Target, a Rieske domain-containing protein from Alphaproteobacteria: MSESWHKLIAQDEFPETGKLAAIVAGWYVLVAKTDDGFHAVNDRCTHQAALLSGGRIRRGAVMCPLHGARFEMATGRCIGGAYKDLRTFDLRVEDGQIEVCVPDEPPGMEEVPVES

Starting antibody Fv (chains numbered sequentially; H: marks heavy, L: light, and target residues have no prefix): VH: EVQLLESGGGLVQPGGSLRLSCAASGFISNNSMLSWVRQAPGKGLEWVSSINVRFGNTYYADSVKGRFTISRDNSKNTLYLQMNSLRAEDTAVYYCARTPVVIIRGLNETDVWGQGTTVTVSS VL: QAVLTQPASLSASPGASASLTCTLRSGFKVRVYFIYWYQQKPGSPPQYLLRYTSEGDKQQGSGVPSRFSGSKDASANAGILLISGLQSEDEADYYCMIQHRNAMVFGGGTKLTVL

Backbone model:
Amino acid sequence: MSESWHKLIAQDEFPETGKLAAIVAGWYVLVAKTDDGFHAVNDRCTHQAALLSGGRIRRGAVMCPLHGARFEMATGRCIGGAYKDLRTFDLRVEDGQIEVCVPDEPPGMEEVPVES
Amino acid sequence: EVQLLESGGGLVQPGGSLRLSCAASGFISNNSMLSWVRQAPGKGLEWVSSINVRFGNTYYADSVKGRFTISRDNSKNTLYLQMNSLRAEDTAVYYCARTPVVIIRGLNETDVWGQGTTVTVSS
Amino acid sequence: QAVLTQPASLSASPGASASLTCTLRSGFKVRVYFIYWYQQKPGSPPQYLLRYTSEGDKQQGSGVPSRFSGSKDASANAGILLISGLQSEDEADYYCMIQHRNAMVFGGGTKLTVL
Repeated sequence: MSESWHKLIAQDEFPETGKLAAIVAGWYVLVAKTDDGFHAVNDRCTHQAALLSGGRIRRGAVMCPLHGARFEMATGRCIGGAYKDLRTFDLRVEDGQIEVCVPDEPPGMEEVPVES
Repeated sequence: EVQLLESGGGLVQPGGSLRLSCAASGFISNNSMLSWVRQAPGKGLEWVSSINVRFGNTYYADSVKGRFTISRDNSKNTLYLQMNSLRAEDTAVYYCARTPVVIIRGLNETDVWGQGTTVTVSS
Repeated sequence: QAVLTQPASLSASPGASASLTCTLRSGFKVRVYFIYWYQQKPGSPPQYLLRYTSEGDKQQGSGVPSRFSGSKDASANAGILLISGLQSEDEADYYCMIQHRNAMVFGGGTKLTVL
């Protein structure tokens, strides 16, 4: 599976909310800034496919706005283990730019959120 | 505001070569894919080739692979299409276009298209 | 088989609505793509109208009237361009496009006649 790096945003332009939602070659990506850096996950709750980007980030975890499932941004792990872990994406900061790596193939239906 | 202007079209014999240029006025961000899209007389739009501004990756339609080369000169803010081994079916208006690679929710980058330059391949 | 299929022509009356479809081949799922729409008048380059993937992720082109809107019909595997309150100036060719594997993939276009 080939993957490519994509520039998202300059690091100094990152939203003050501490999160950013983007669509990268069809992939729904949520980036959060936590105490230990920037992390990228698939912007899709594994419970009922809701967008996670509407949820709060607390203690390095995003809470799904639909039913409150919580996921670690750094690992995608579902806290408490009730649901599958999130898909994560590699992220880097290069020359002051936040970049994410996503597959060249479009996402499958199980990787796309259900819109609100 | 970005504006794109194509040039270099003309009449050429089959088997010949031609180089198209697309001059950009205004800023081309690293979140840009630059493309050549062509339209044969009375026909629809056909993608030809693209280049990713940030990484320089190039992509080609099967119909032009091995004959056409897309390139970019960052210092002159200009996109090129080198067309070799031209065929009658390459006759078209060639458009230059910029599209965003990444869509960031809450930001609104749009497509930009040039006016086109005409290539006629005829003996 | 074409990746995107559009009807070749469509006619509608002034003041009515036109619904232009862009159907993806069965190996492509409309839910995962932005559907881009372009208008082209004779002798002119294509003009970007809008792109649509969901109500939360859509964009109207600069200066494009709100009577142009996008949607999807998942059961038909199709993107839809709706033009309401049709005016004579809306008579044009309309193209849909998806980005797939770093390529632009265009539909064959629909000639809209307003009569």

All structures and outcomes here were computed predictions, not experimental measurements.

## Variant 1: CDR-L1

The binder with L:Tyr33Asp/L:Phe34Met was predicted to underperform the starting sequence, which remained the working design. L:Tyr33 had grazed target Pro106, and L:Phe34 had rested against Ile23. The variant could not be placed reliably on the target, so the cost of losing either aromatic ring stayed unclear.

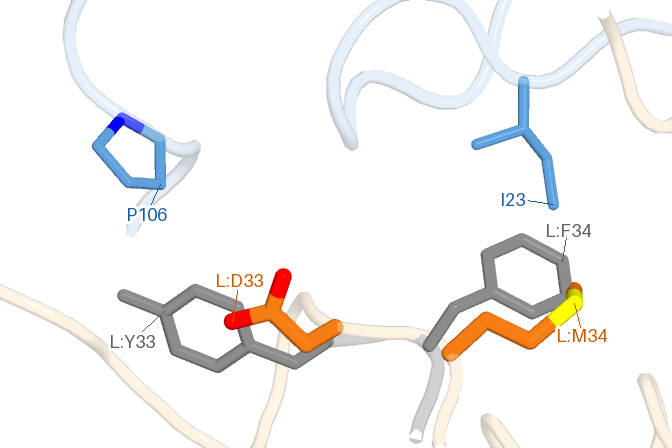
L:Tyr33Asp/L:Phe34Met near Ile23 and Pro106, with old side chains in gray, new ones in orange and target residues in blue. Throughout, dashed lines are the polar contacts of just the one model drawn; the text counts only contacts that most of the models share.

## Variant 2: CDR-H3

The H:Val102Leu variant was modelled to engage the target less strongly than the working design did. The valine had nestled among His6, Leu8 and Val24 on the target's strands. Leucine gave no dependable bound structure. It is also hydrophobic but reaches farther, which suggested a site with little spare room.

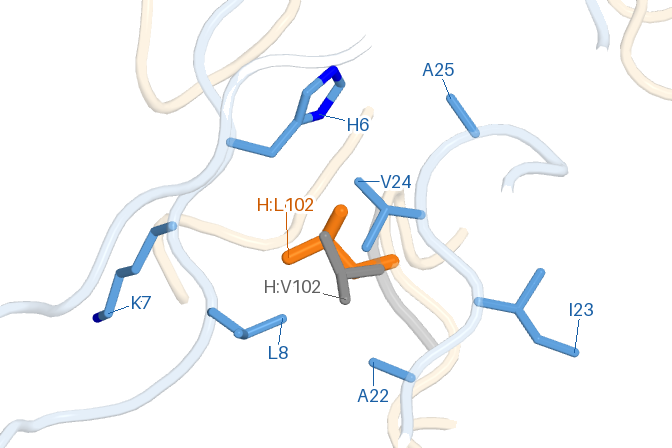
H:Val102Leu among target His6, Leu8 and Val24.

## Variant 3: CDR-H1 and CDR-L2

For H:Asn31Arg/L:Gly56Ser, predicted binding was far stronger than that of the working design. Neither original residue had kept a steady hold on the target. H:Arg31 hydrogen-bonded to the Leu8 backbone and lay against Lys7 despite their like charges, while L:Ser56 made a backbone hydrogen bond with Glu115.

Elsewhere, H:Phe55 gained contact with His6, and H:Val101 settled against Ala25 with a hydrogen bond between their backbones. The gain could not be assigned to either mutation alone, and both were carried forward.

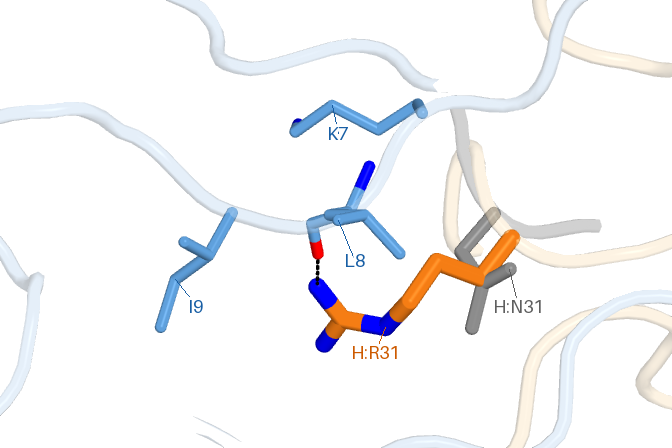
H:Asn31Arg beside target Lys7, Leu8 and Ile9.

## Variant 4: CDR-H1 and CDR-L1

The binder with H:Arg31Lys/L:Arg31Gly was predicted to underperform the working design and was dropped. H:Lys31 touched Leu8 but lacked arginine's hydrogen bond to its backbone. L:Arg31 had lain against Met109 and Val112 and bonded to the backbone of Val112 and Pro113. Glycine only skimmed that loop, although L:Val32 picked up Met109. Either loss could have mattered.

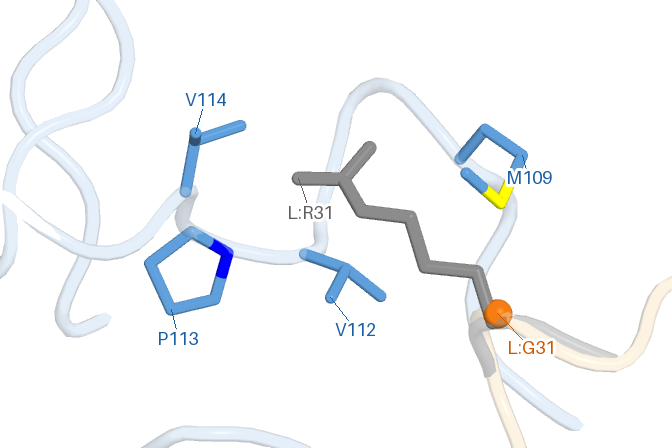
L:Arg31Gly beside target Met109, Val112 and Pro113.

## Variant 5: CDR-H1

The H:Arg31Glu variant was computed to engage the target far less strongly than the working design did, and was set aside. Glutamate exchanged the Leu8 backbone bond for hydrogen bonds to His6 and the Lys7 backbone. An acid beside Lys7 might have seemed favorable, but H:Asn30 and H:Arg54 lost contact with that lysine, H:Phe55 lost His6, and H:Arg54 came near the like-charged Arg92. Disturbing these neighbors may have outweighed the new bonds.

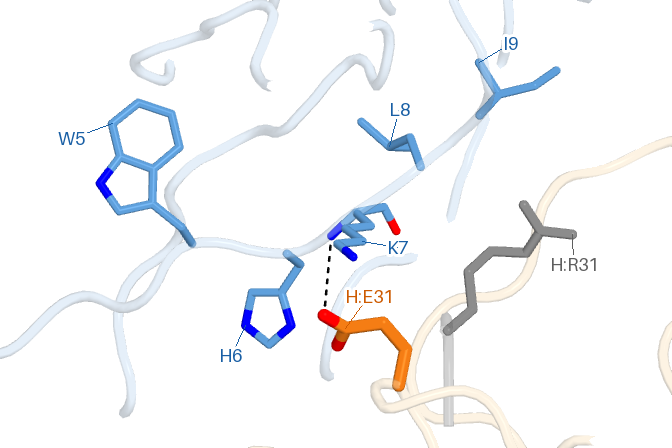
H:Arg31Glu near target His6, Lys7 and Leu8.

## Variant 6: CDR-H1 and CDR-L2

For H:Arg31Ser/L:Ser56Ala, predicted binding was on par with that of the working design, which stayed in place. H:Ser31 hydrogen-bonded to the backbone of Lys7 instead of Leu8. L:Ala56 only brushed Glu115, H:Val102 lost His6, and H:Arg105 lost its contact and backbone bond with Ala21. The contacts did not explain why these losses were tolerated, but arginine at H:31 appeared replaceable.

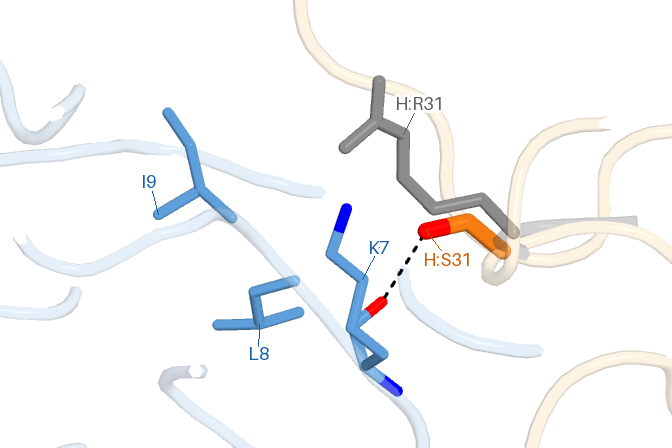
H:Arg31Ser beside target Lys7, Leu8 and Ile9.

## Variant 7: CDR-L1

The binder with L:Phe34Ile was predicted to outbind the working design, and replaced it. Both side chains rested against Ile23, so the smaller, branched isoleucine may simply have fitted that aliphatic surface better than a flat ring. L:Arg31 also gained a hydrogen bond to the Met109 backbone. The improvement came even though H:Arg105 lost a hydrogen bond to Ser53, L:Val32 left Val112 and L:Asp57 eased away from Ile23.

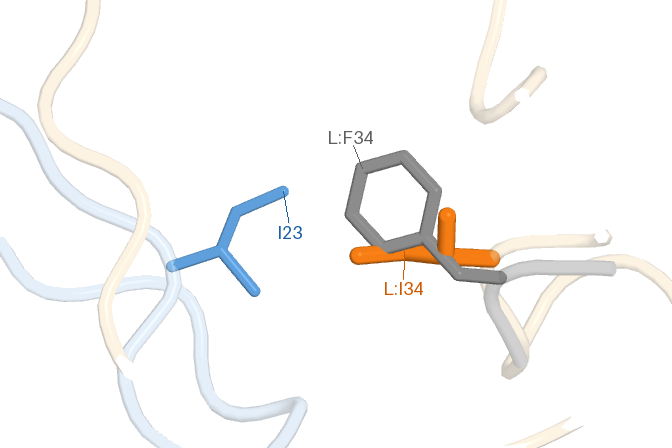
L:Phe34Ile next to target Ile23.

## Variant 8: CDR-H1 and CDR-H2

The H:Asn30Asp/H:Arg54Gly variant was modelled to engage the target more strongly than the working design did, and both mutations were kept. H:Asp30 lay against Lys7 as asparagine had. Glycine gave up arginine's salt bridge with Glu99 and most of its contact with Lys7, and the close approach of like charges between H:Arg31 and Lys7 disappeared. Less crowding of positive charge around that lysine may have been worth more than the salt bridge.

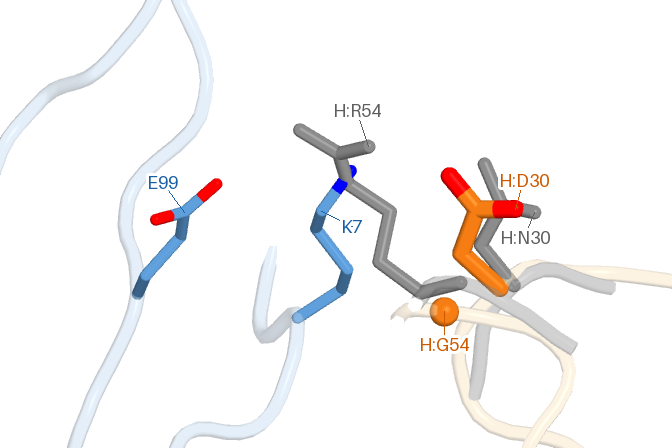
H:Asn30Asp/H:Arg54Gly near target Lys7 and Glu99.

## Variant 9: CDR-L1 and CDR-L3

For L:Ile34Lys/L:Arg101His, predicted binding was weaker than that of the working design, and neither mutation was kept. L:Lys34 made only glancing contact with Ile23 and Gly26. L:His101 touched Glu105 and Pro106, but offered Glu105 a hydrogen bond in place of a salt bridge. L:Val32 also shifted from Pro107 to Val112. A charge beside hydrophobic Ile23 and the lost ion pair were both plausible costs.

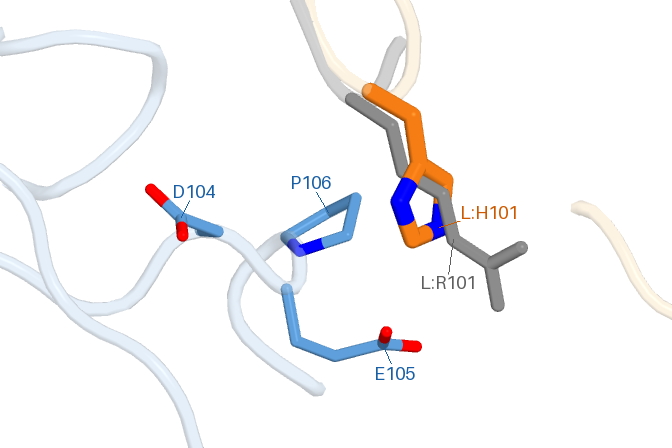
L:Arg101His beside target Asp104, Glu105 and Pro106.

## Variant 10: CDR-H2 and CDR-L2

The binder with H:Phe55Asn/L:Ser56Leu was predicted to match the working design and was not adopted. The phenylalanine ring had spread across Trp5, His6, Lys7 and Glu99, whereas asparagine hydrogen-bonded to the Trp5 backbone. L:Leu56 lost serine's bond to Glu115 and just reached Leu51 and Ser116. The new polar contact may have offset some of what was lost.

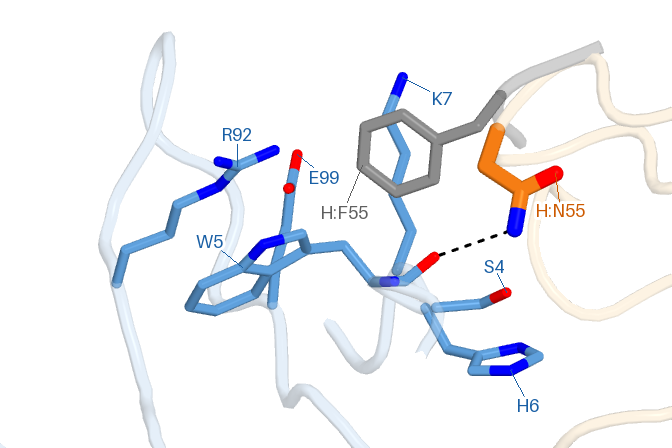
H:Phe55Asn near target Trp5, His6, Lys7 and Glu99.

## Variant 11: CDR-L2 and CDR-L3

The L:Asp57Tyr/L:Gln99Met variant was computed to engage the target about as strongly as the working design, which was retained. Where aspartate had hardly reached Ile23, tyrosine lay against Ala22, Ile23 and Tyr28 and hydrogen-bonded to the Ala22 backbone. Position L:99 made no lasting target contact with either side chain. H:Arg105 regained its bond to Ser53 and L:Thr53 met Ile23, yet the richer interface brought no clear gain, for reasons the contacts did not reveal.

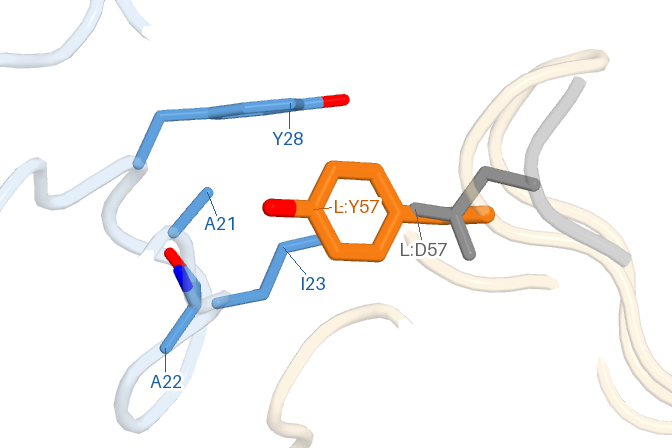
L:Asp57Tyr beside target Ala22, Ile23 and Tyr28.

## Variant 12: CDR-H3

For H:Val101His/H:Val102Phe, predicted binding was far weaker than that of the working design, and the pair was discarded. H:Val101 had paired backbone to backbone with Ala25, while H:Val102 had sat among His6, Leu8 and Val24. No trustworthy placement emerged for the variant. The bulky rings may have kept the loop from lying along the target strand, though their separate effects were unresolved.

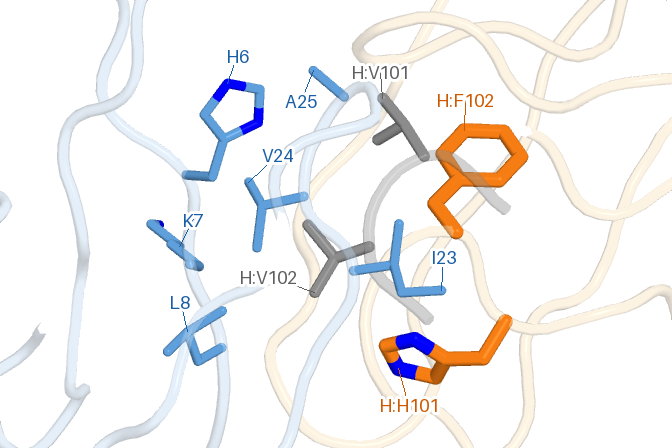
H:Val101His/H:Val102Phe near target His6, Leu8, Val24 and Ala25.

## Variant 13: CDR-L1 and CDR-L2

The binder with L:Arg31Ile/L:Ser56Lys was predicted to match the working design and was not carried forward. L:Ile31 kept the contact with Met109 but lost the hydrogen bond to the Val112 backbone, and L:Val32 moved from Pro107 to Val112. L:Lys56 lay along Glu115 and made a backbone hydrogen bond with it. Set beside the earlier glycine, this hinted that covering Met109 was the main job of L:31, although both variants carried a second mutation.

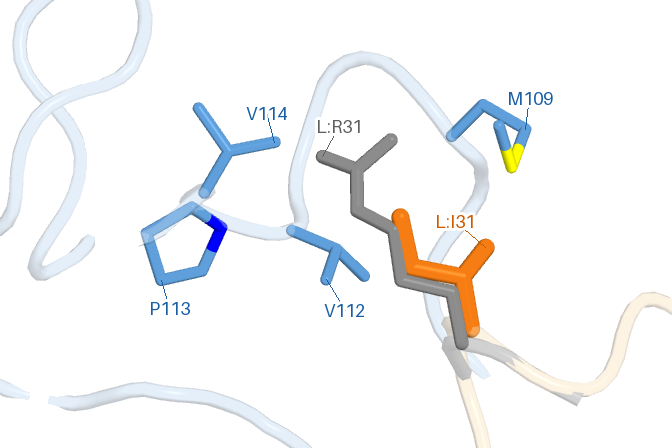
L:Arg31Ile beside target Met109 and Val112.

## Variant 14: CDR-H3

The H:Val102Arg variant was modelled to engage the target far less strongly than the working design did, and was rejected. Its bound position was too uncertain to describe. A long, charged side chain probably could not be accommodated in valine's largely hydrophobic site among His6, Leu8 and Val24, consistent with the setbacks for the variants carrying leucine or phenylalanine there.

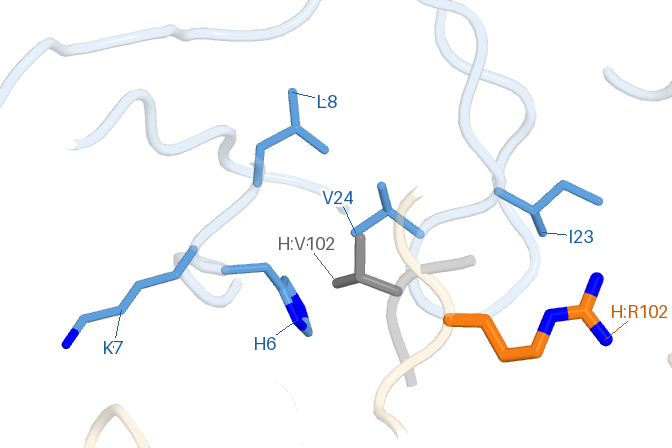
H:Val102Arg among target His6, Leu8 and Val24.

## Variant 15: CDR-H1

For H:Asp30Asn, predicted binding was on par with that of the working design, so aspartate stayed. Asparagine kept the contact with Lys7 and added a hydrogen bond to Gln97. Because this reversion undid half of variant 8 at no evident cost, it pointed to H:Arg54Gly as the main source of that gain.

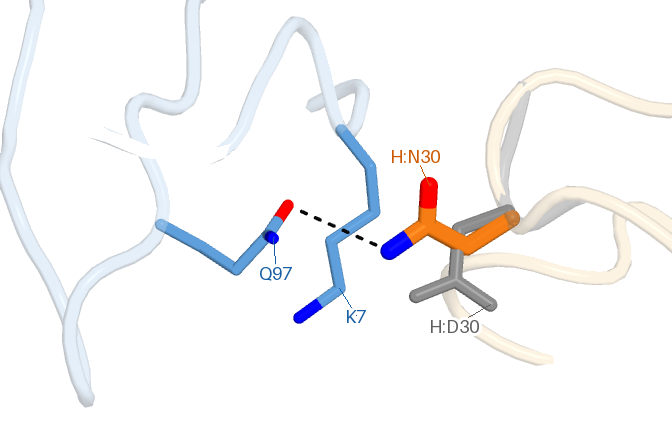
H:Asp30Asn near target Lys7 and Gln97.

## Final design

The best design overall was variant 8, carrying H:Asn30Asp/H:Asn31Arg/H:Arg54Gly/L:Phe34Ile/L:Gly56Ser. It was predicted to bind far better than the start, and its interface was modelled with confidence.

Final sequence: VH: EVQLLESGGGLVQPGGSLRLSCAASGFISDRSMLSWVRQAPGKGLEWVSSINVGFGNTYYADSVKGRFTISRDNSKNTLYLQMNSLRAEDTAVYYCARTPVVIIRGLNETDVWGQGTTVTVSS VL: QAVLTQPASLSASPGASASLTCTLRSGFKVRVYIIYWYQQKPGSPPQYLLRYTSESDKQQGSGVPSRFSGSKDASANAGILLISGLQSEDEADYYCMIQHRNAMVFGGGTKLTVL

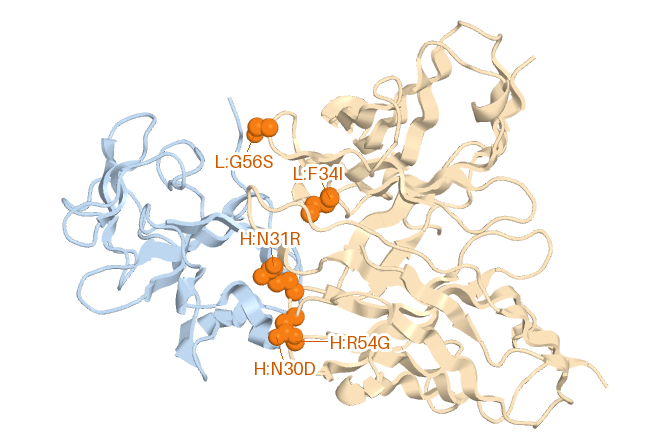
The final complex, with the target in pale blue, the binder in pale orange and side chains that differ from the start as orange spheres.

## What the predictions favored

The predictions favored a CDR-H3 laid along the target's Ala21 to Ala25 strand, with backbone hydrogen bonds from H:Val101 to Ala25, H:Ile103 to Ile23 and H:Arg105 to Ala21. H:Ile104 added hydrophobic contact with Leu8, Ile9 and Leu20. The clearest preference was for a small, branched hydrophobic residue at H:102, where every variant with something larger than valine fared worse.

Around Lys7, the favored combination was glycine at H:54 and arginine at H:31, with serine at H:31 tolerated in a paired change. H:30 accepted aspartate or asparagine. On the light chain, the favored arrangement had isoleucine at L:34 against Ile23 and, less certainly, enough side chain at L:31 to cover Met109 and arginine at L:101 to pair with Glu105. H:55, L:56 and L:57 appeared more permissive.

The changes to avoid were added bulk or charge at H:102 and glutamate at H:31. Paired mutations also counted against stripping L:31 to glycine or placing charged residues at L:33 or L:34.